User: The target is a HEPN domain-containing protein, with this sequence: MDKEAERWFRQAVYDLEAAKWNMEGEYHENACFLAQQAVEKALKAVLYSTGKRKILTHSTFSLARECAEHYDEFKDVLNLCADLDKHYIPARYPNGLPDNIPHDIYTKNDADESISHADKIINIVKGIMEK

The starting minibinder is: KRMTPKQQARVMEISMVEMVIGGYYDLGLLLEDNIDLGQKLLNAAVDITPDTSLEDIEKLLKEVEELLEKIEKEIAERAAAQ

The predicted pose of the binder on its target:
């Protein structure tokens, strides 16, 4: 396995575990964010395995579309990635209010759905990386 | 092994700063030096484990924040020169 791909996939698995841990604590906004991060890292692992070395893009939809150029399996997850991308919000605001992300807009159902999406995509990546 | 709440919070802050940098990258606004440093800092962040000290995580957070500040300053300078 490519060394960069392995590094990024390992962290993707950790982020998914962290998302599940945040669900146990009812931090649903954190769980959604970490699920998106897990998928981002897993998709980057796929792209690193193809020989790419500079991947600063954070959109899981964009990354999955690029992965689909190499593996047809990713064509079926683009909608899941678009949903996941809704959960990241830049911490920076023009007026310097970085902590005003409303906790009450993220439900347990949002977090369950995000973790389910991330789990599906990470299992696809795992299957590709193990071959 | 789980990260402590403080470790996790700092790692999430690093990720949020990296996402902003990635936004500038997607827009084609990063100079090559910033792309190279940005990738090095992403790789360092991916190596964080529950065994990484809070001090080392906070040091990396400062480095990614400094890179973002440099990027935004350089973009503002280029816009002013146009």
């Amino acid at each position: 396995m490519d060394k960069e791909a392995e590094r990024w996939f390992r962290q993707a698995v950790y982020d998914l575990e962290a998302a599940k841990w945040n669900m146990e604590g009812e931090y649903h906004e954190n769980a959604c964010f970490l699920a998106q991060q897990a998928v981002e890292k897993a998709l980057k692992a796929v792209l690193y395995s193809t020989g790419k070395r500079k991947i600063l893009t954070h959109s899981t939809f964009s990354l999955a579309r690029e992965c689909a150029e190499h593996y047809d399996e990713f064509k079926d997850v683009l909608n899941l990635c678009a949903d996941l991308d809704k959960h990241y919000i830049p911490a920076r605001y023009p007026n310097g209010l970085p902590d005003n992300i409303p906790h009450d807009i993220y439900t347990k159902n949002d977090a369950d759905e995000s973790i389910s999406h991330a789990d599906k995509i990470i299992n696809i990546v795992k299957g590709i990386m193990e071959k | 092994k789980r990260m402590t709440p403080k470790q996790q919070a700092r790692v999430m802050e690093i990720s949020m700063v990296e996402m902003v940098i990635g936004g500038y990258y997607d827009l084609g606004l990063l100079l090559e030096d910033n792309i190279d440093l940005g990738q090095k800092l992403l790789n360092a962040a991916v190596d964080i484990t529950p065994d990484t000290s809070l001090e080392d995580i906070e040091k990396l957070l400062k480095e990614v924040e400094e890179l973002l500040e440099k990027i935004e300053k350089e973009i503002a300078e280029r816009a002013a020169a146009q």

Advisor: All the structures and binding effects discussed here are inferred by computation, not observed in experiments.

User: Is M16K+I35E+G38A likely to strengthen binding?

Advisor: Yes, likely, and this variant becomes the working design. On the binder's first helix, Lys16 lies against target Phe33, whereas methionine met Ala91. On the second, Glu35 replaces a nonpolar contact with target Lys54 by a salt bridge and also reaches Leu56. Ala38 adds a methyl group against that leucine, which glycine only grazed. Charge pairing and closer packing plausibly help, though no mutation can be credited alone.

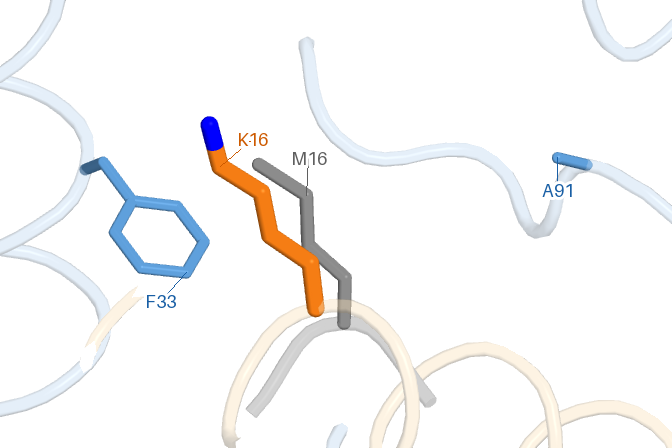
M16K beside target Phe33 and Ala91, with the old side chain gray, the new one orange and target residues blue. Only one of the repeated predictions is pictured each time, with dashes for its possible hydrogen bonds; the description keeps to bonds found in a majority of the models.

User: Would K16M+E18D+N43F make the binder better?

Advisor: Probably not; it looks much worse. Binder Met16 keeps the contact with target Phe33, and Asp18 adds a hydrogen bond to His58. On the second helix, Phe43 retains asparagine's backbone hydrogen bond to target Arg7 and settles against Glu4, Trp8 and Tyr48. Binder Tyr24 loses its bond to the target's Arg92 backbone, but the contacts hardly explain so large a decline.

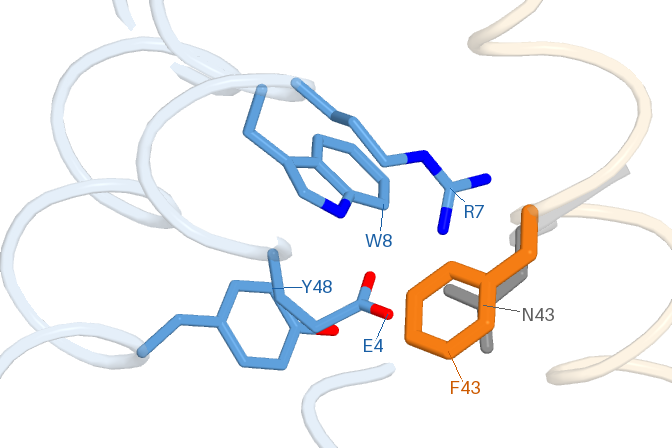
N43F with target Glu4, Arg7, Trp8 and Tyr48.

User: How would you rate K1Q+Q8F+N43D for affinity: positive, negative or null?

Advisor: Negative, most likely. Binder Asp43 gives up the bond to target Arg7 and puts a negative charge near Glu4, which may repel it. Phe8, on the first helix, firms up a faint contact with target Leu34, while Gln1 loses lysine's light touch on Tyr14. Binder Ser15 also loses its hydrogen bond to target Gln37.

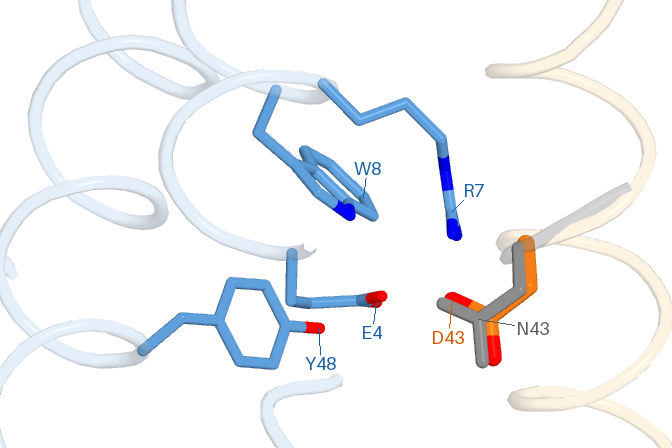
N43D among target Glu4, Arg7, Trp8 and Tyr48.

User: Does E35I+N43D do anything to binding at all?

Advisor: Yes, it is predicted to weaken it greatly. Binder Ile35 still touches target Leu56 but cannot form the salt bridge to Lys54. Asp43 keeps the backbone bond to target Arg7 this time, yet again sits near Glu4. Losing an attraction while adding a repulsion is a plausible explanation.

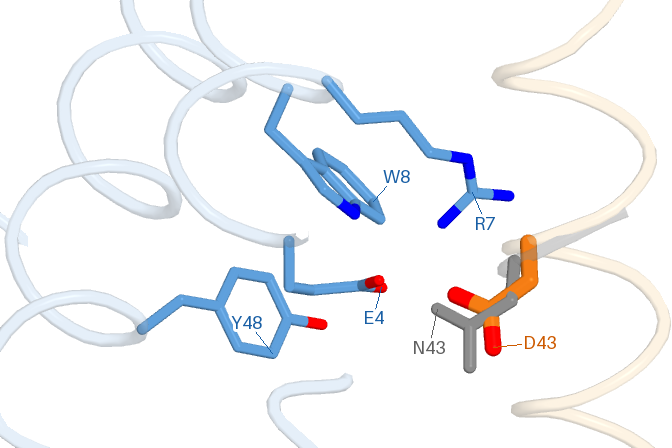
N43D and the target's Glu4, Arg7, Trp8 and Tyr48.

User: Suppose R2Q+Y24K+L27Y were present. Would this be a poorer binder?

Advisor: Yes, a poorer one, by prediction. Binder Arg2 rested on target Trp21 and Leu27 on Tyr93, and neither replacement finds a lasting partner. The binder's Tyr24 ring lay along target Arg92, Tyr93 and Pro94, bonding to the Arg92 backbone; the slimmer lysine contacts and bonds to Pro94 alone. The interface thins in several places, which may account for the decline.

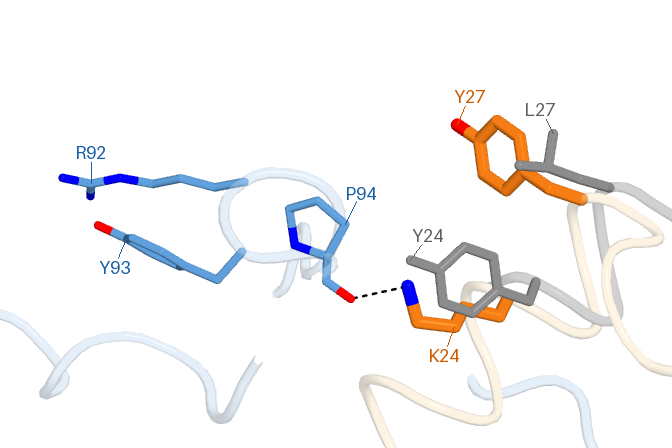
Y24K+L27Y beside target Arg92, Tyr93 and Pro94.

User: If D26E+Q39M+N43Q were adopted, would it be worth keeping?

Advisor: No, predicted binding declines. Binder Gln39, on the second helix, hydrogen-bonds to target Tyr48 and the Ile55 backbone. Methionine lies against Lys54 and Leu56 but lacks the amide for those bonds. Binder Glu26 trades target Thr57 for the His58 backbone, and Gln43 bonds to Glu4 instead of Arg7. The new interactions apparently don't make up for the old.

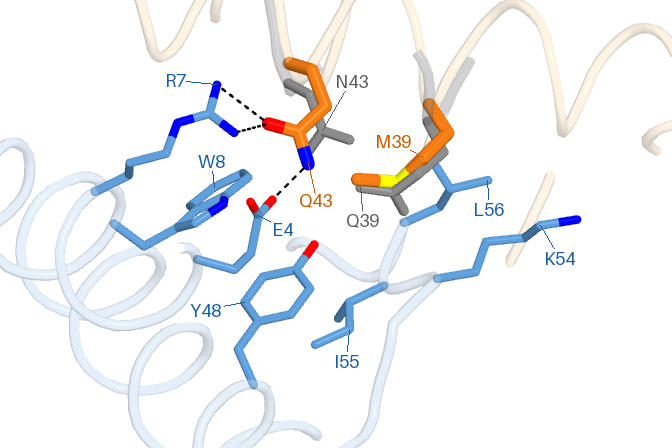
Q39M+N43Q with target Glu4, Arg7, Trp8, Tyr48, Lys54, Ile55 and Leu56.

User: Is Q8F+N43D likely to strengthen binding?

Advisor: No, it probably weakens it severely. Binder Phe8 again meets target Leu34, and Asp43 faces the like charge of Glu4. Binder Ser15, Val46 and Glu72 lose their respective links to target Gln37, Gln11 and Arg92. The same pair fared less badly with K1Q, so that mutation seems unlikely to have caused the earlier decline.

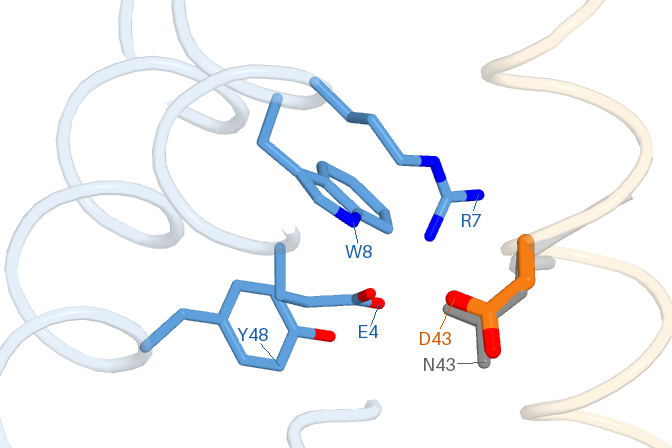
N43D near target Glu4, Arg7, Trp8 and Tyr48.

User: Would N34D+E35I+N43F make the binder better?

Advisor: Probably not; it looks far worse. Binder position 34 stays clear of the target either way. Ile35 drops the salt bridge to target Lys54, although binder Glu32 picks one up. Phe43 nestles against target Glu4, Trp8 and Tyr48 but loses the Arg7 bond, and binder Tyr24 again loses its bond to Arg92. Both Phe43 variants fare badly, suggesting that the ring's extra contact brings little.

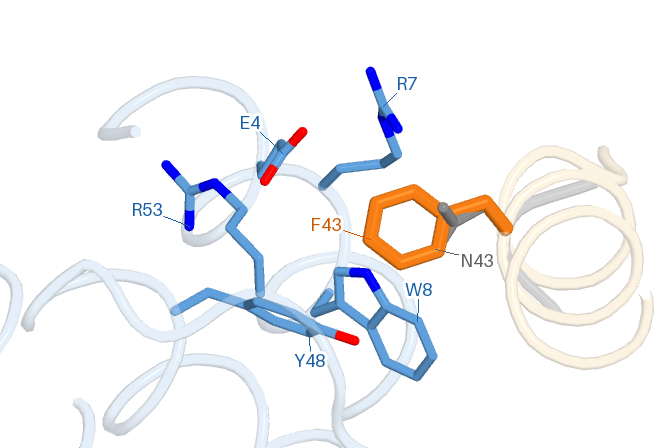
N43F with target Glu4, Arg7, Trp8, Tyr48 and Arg53.

User: Is L27F+E35Y positive, negative or null for affinity?

Advisor: Negative, most likely. Binder Phe27 touches target Tyr93 as leucine did. Tyr35 keeps the contact with target Leu56 but forfeits the salt bridge to Lys54, and binder Ala38 comes off Leu56. As with the isoleucine variants, this suggests that position 35 is better served by an acid.

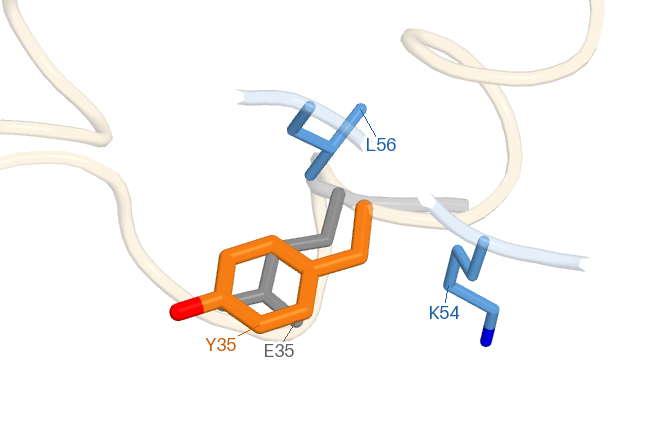
E35Y beside target Lys54 and Leu56.

User: Does Q8T+V20D+Q39I affect binding at all?

Advisor: Yes, it is expected to weaken it sharply. Binder Ile39 touches target Lys54 and Leu56 but loses glutamine's bonds to Tyr48 and Ile55. Asp20 exchanges valine's contact with target Arg92 for a bond to the Ala91 backbone, and Thr8 merely brushes Asn30. Binder Lys16 and Met19 also leave target Phe33, so both helices appear to lose grip.

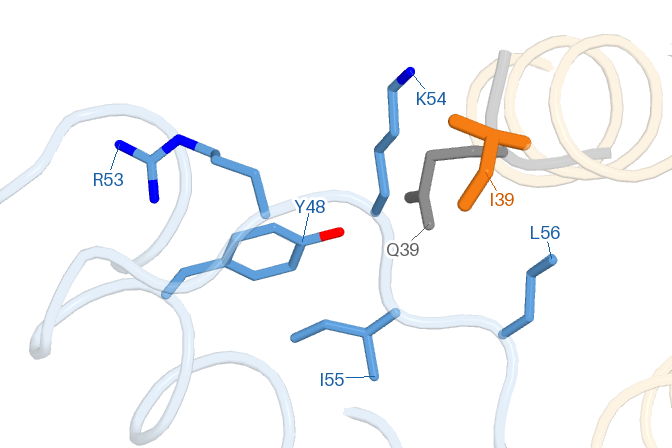
Q39I with target Tyr48, Arg53, Lys54, Ile55 and Leu56.

User: Suppose K1Q+L42E were present. Would this be a poorer binder?

Advisor: No, a better one in the predictions, and it becomes the working design. Binder Leu42, on the second helix, lay against target Trp8 and Leu56. Glutamate instead forms a salt bridge with Lys44 and a hydrogen bond with His58, which seem to outweigh the nearby negative charge of target Glu40. Gln1 only skims target Tyr14, as lysine did. The contacts point to Glu42, but K1Q may contribute too.

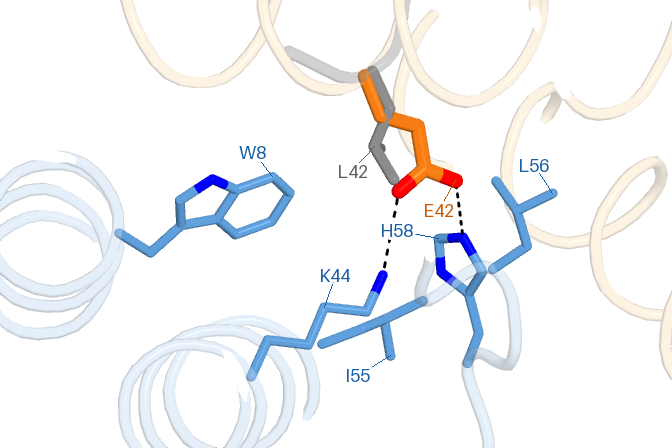
L42E with target Trp8, Lys44, Ile55, Leu56 and His58.

User: If Q39N+E42F were adopted, would it be worth keeping?

Advisor: No, modelled binding falls. Binder Phe42 rests on target Leu56 but gives up the polar links to Lys44 and His58. Asn39 keeps an amide, yet bonds to the target's Arg53 backbone instead of Tyr48 and Ile55. Being shorter than glutamine, it may be unable to span those partners.

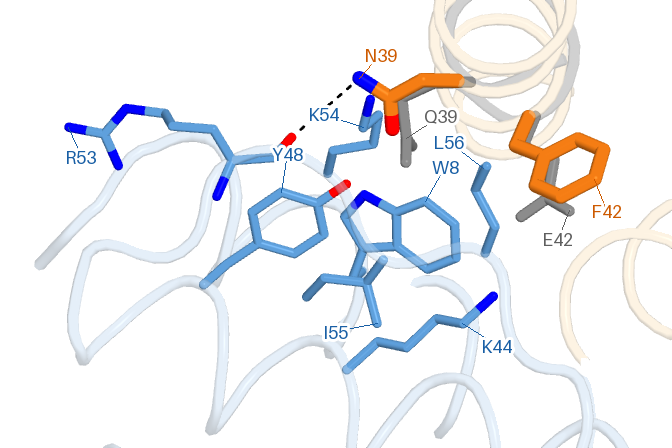
Q39N+E42F with target Trp8, Lys44, Tyr48, Arg53, Lys54, Ile55 and Leu56.

User: Is Q8F+N43D+S53P likely to strengthen binding?

Advisor: No, it probably weakens it. Binder Phe8 sits more firmly against target Ala18 and Leu34 than glutamine did, and loop position 53 stays away from the target. Asn43 makes only glancing contacts in the working design, but aspartate again brings its charge near target Glu4. Every Asp43 variant declines, which fits repulsion, though the mutation never appears alone.

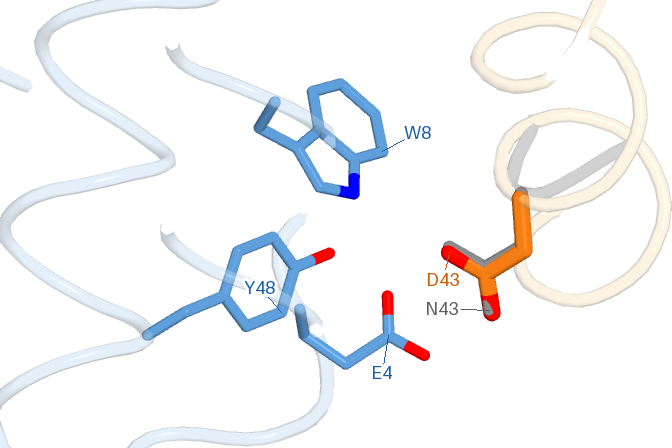
N43D beside target Glu4, Trp8 and Tyr48.

User: Would Y24L+L68A make the binder better?

Advisor: Probably not; it looks far worse, and no reliable bound arrangement emerges. In the working design, binder Tyr24 only grazes target Arg92, and Leu68, on the third helix, has no stable target contact. Shrinking them might undermine the binder's own fold, but the interface contacts offer no explanation.

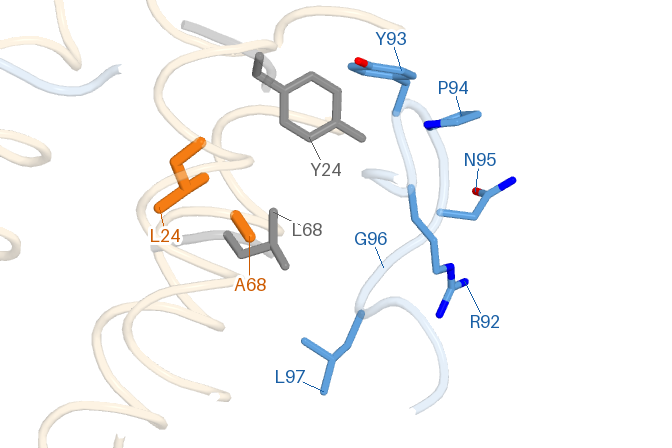
Y24L+L68A laid onto the working design's pose, with target Arg92, Tyr93, Pro94, Asn95, Gly96 and Leu97.

User: How does G23K+E42K rate for affinity: positive, negative or null?

Advisor: Strongly negative, most likely. Binder Lys42 still bonds to target His58 and touches Trp8, but the salt bridge with Lys44 becomes a meeting of positive charges. Lys23 loses glycine's faint contact with target Tyr88 and gains no partner. The charge reversal is a plausible cause, suggesting that Lys44 matters more here than Glu40.

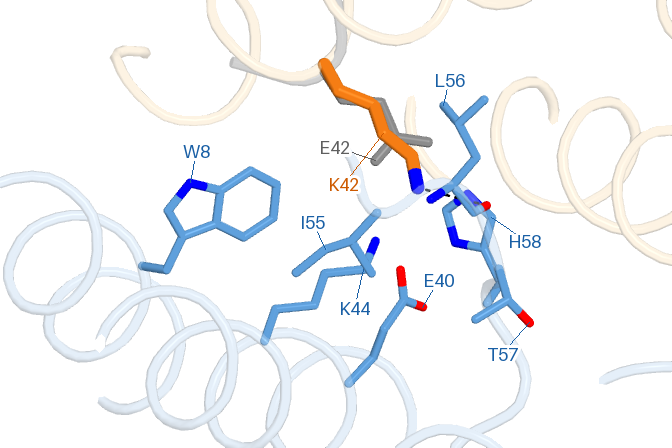
E42K with target Trp8, Glu40, Lys44, Ile55, Leu56, Thr57 and His58.

User: Does M19T+Y24W+L68P do anything to binding?

Advisor: Yes, it is predicted to weaken it. Binder Met19 fits against target Phe33, His58 and Tyr88. The smaller threonine hydrogen-bonds to Gln37 and His58 and still touches Tyr88, but leaves Phe33. Binder Trp24 bonds to the target's Arg92 backbone. Pro68 makes no target contact, though proline may distort the third helix. Either that or the lost nonpolar packing could outweigh the new bonds.

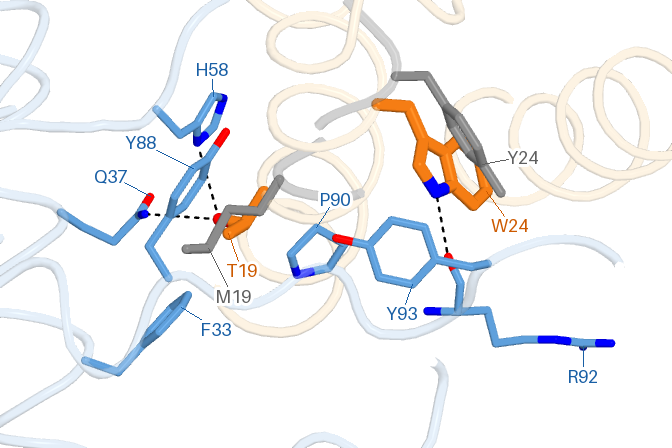
M19T+Y24W with target Phe33, Gln37, His58, Tyr88, Pro90, Arg92 and Tyr93.

User: Suppose M3K+K16I+Q39Y were present. Would this be a poorer binder?

Advisor: Yes, a much poorer one, as modelled. Binder Lys3 preserves methionine's contacts with target Tyr14, and Ile16 keeps Phe33 while adding Ile89. The bulky Tyr39 bonds to target Glu4 and leans on Tyr48 and Lys54, but loses glutamine's bonds to Tyr48 and Ile55. Binder Glu35 also loses its salt bridge to Lys54, so disruption along this target loop is a likely cause.

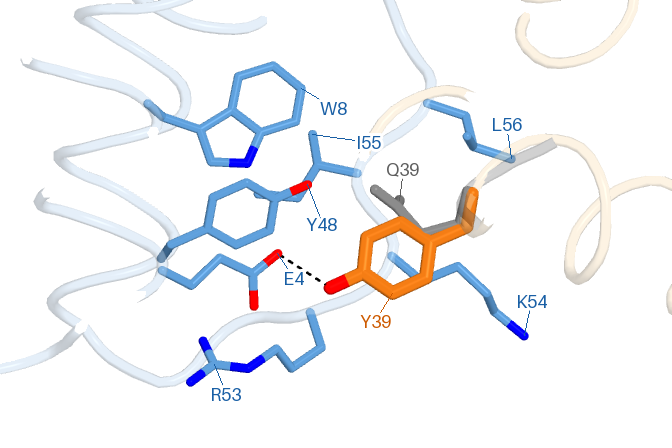
Q39Y with target Glu4, Trp8, Tyr48, Arg53, Lys54, Ile55 and Leu56.

User: Which design is best overall?

Advisor: The working design carrying K1Q+M16K+I35E+G38A+L42E. It is predicted to bind far better than the starting binder, with a confidently modelled interface.

Its sequence is: QRMTPKQQARVMEISKVEMVIGGYYDLGLLLEDNEDLAQKLENAAVDITPDTSLEDIEKLLKEVEELLEKIEKEIAERAAAQ

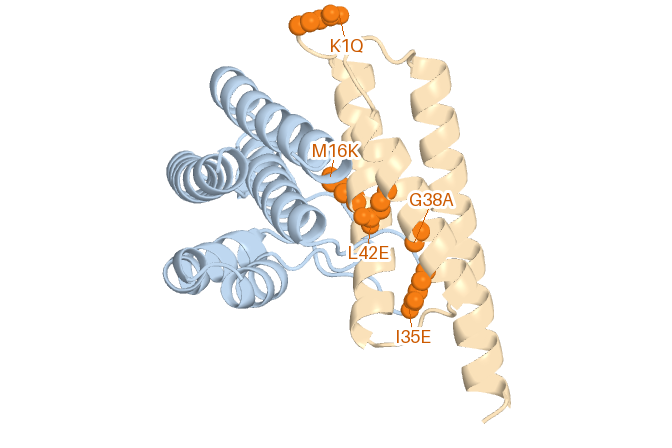
The whole final complex, with the target pale blue, the binder pale orange and the side chains that differ from the start as orange spheres.

User: What does this target want from a binder?

Advisor: On the binder's second helix, the predictions favor acids facing the target's basic residues: Glu35 and Asp36 at Lys54, Glu42 at Lys44 and His58, and Asp47 at Arg7. Binder Gln39 appears to have the right length and amide to link target Tyr48 with the Ile55 backbone. Small nonpolar side chains fill in, with binder Ala38 on target Leu56 and Val46 on Trp8 and Gln11.

On the first helix, they favor long, flexible side chains around target Phe33, supplied by binder Met12, Lys16 and Met19. Binder Ser15 and Asp26 hydrogen-bond to target Gln37 and Thr57, and Tyr25 covers Leu56. At the binder's N-terminus, Arg2 meets target Trp21 and Glu24, while Met3 meets Tyr14.

Since mutations always come in groups, the cautions rest on patterns. The predictions argue against replacing binder Gln39, removing the acid at 35 or 42, or putting aspartate or phenylalanine at 43, near target Glu4. They also favor keeping binder Tyr24 and Leu68, despite little or no target contact. Overall, matched charges and well-placed hydrogen bonds fare better here than added bulk.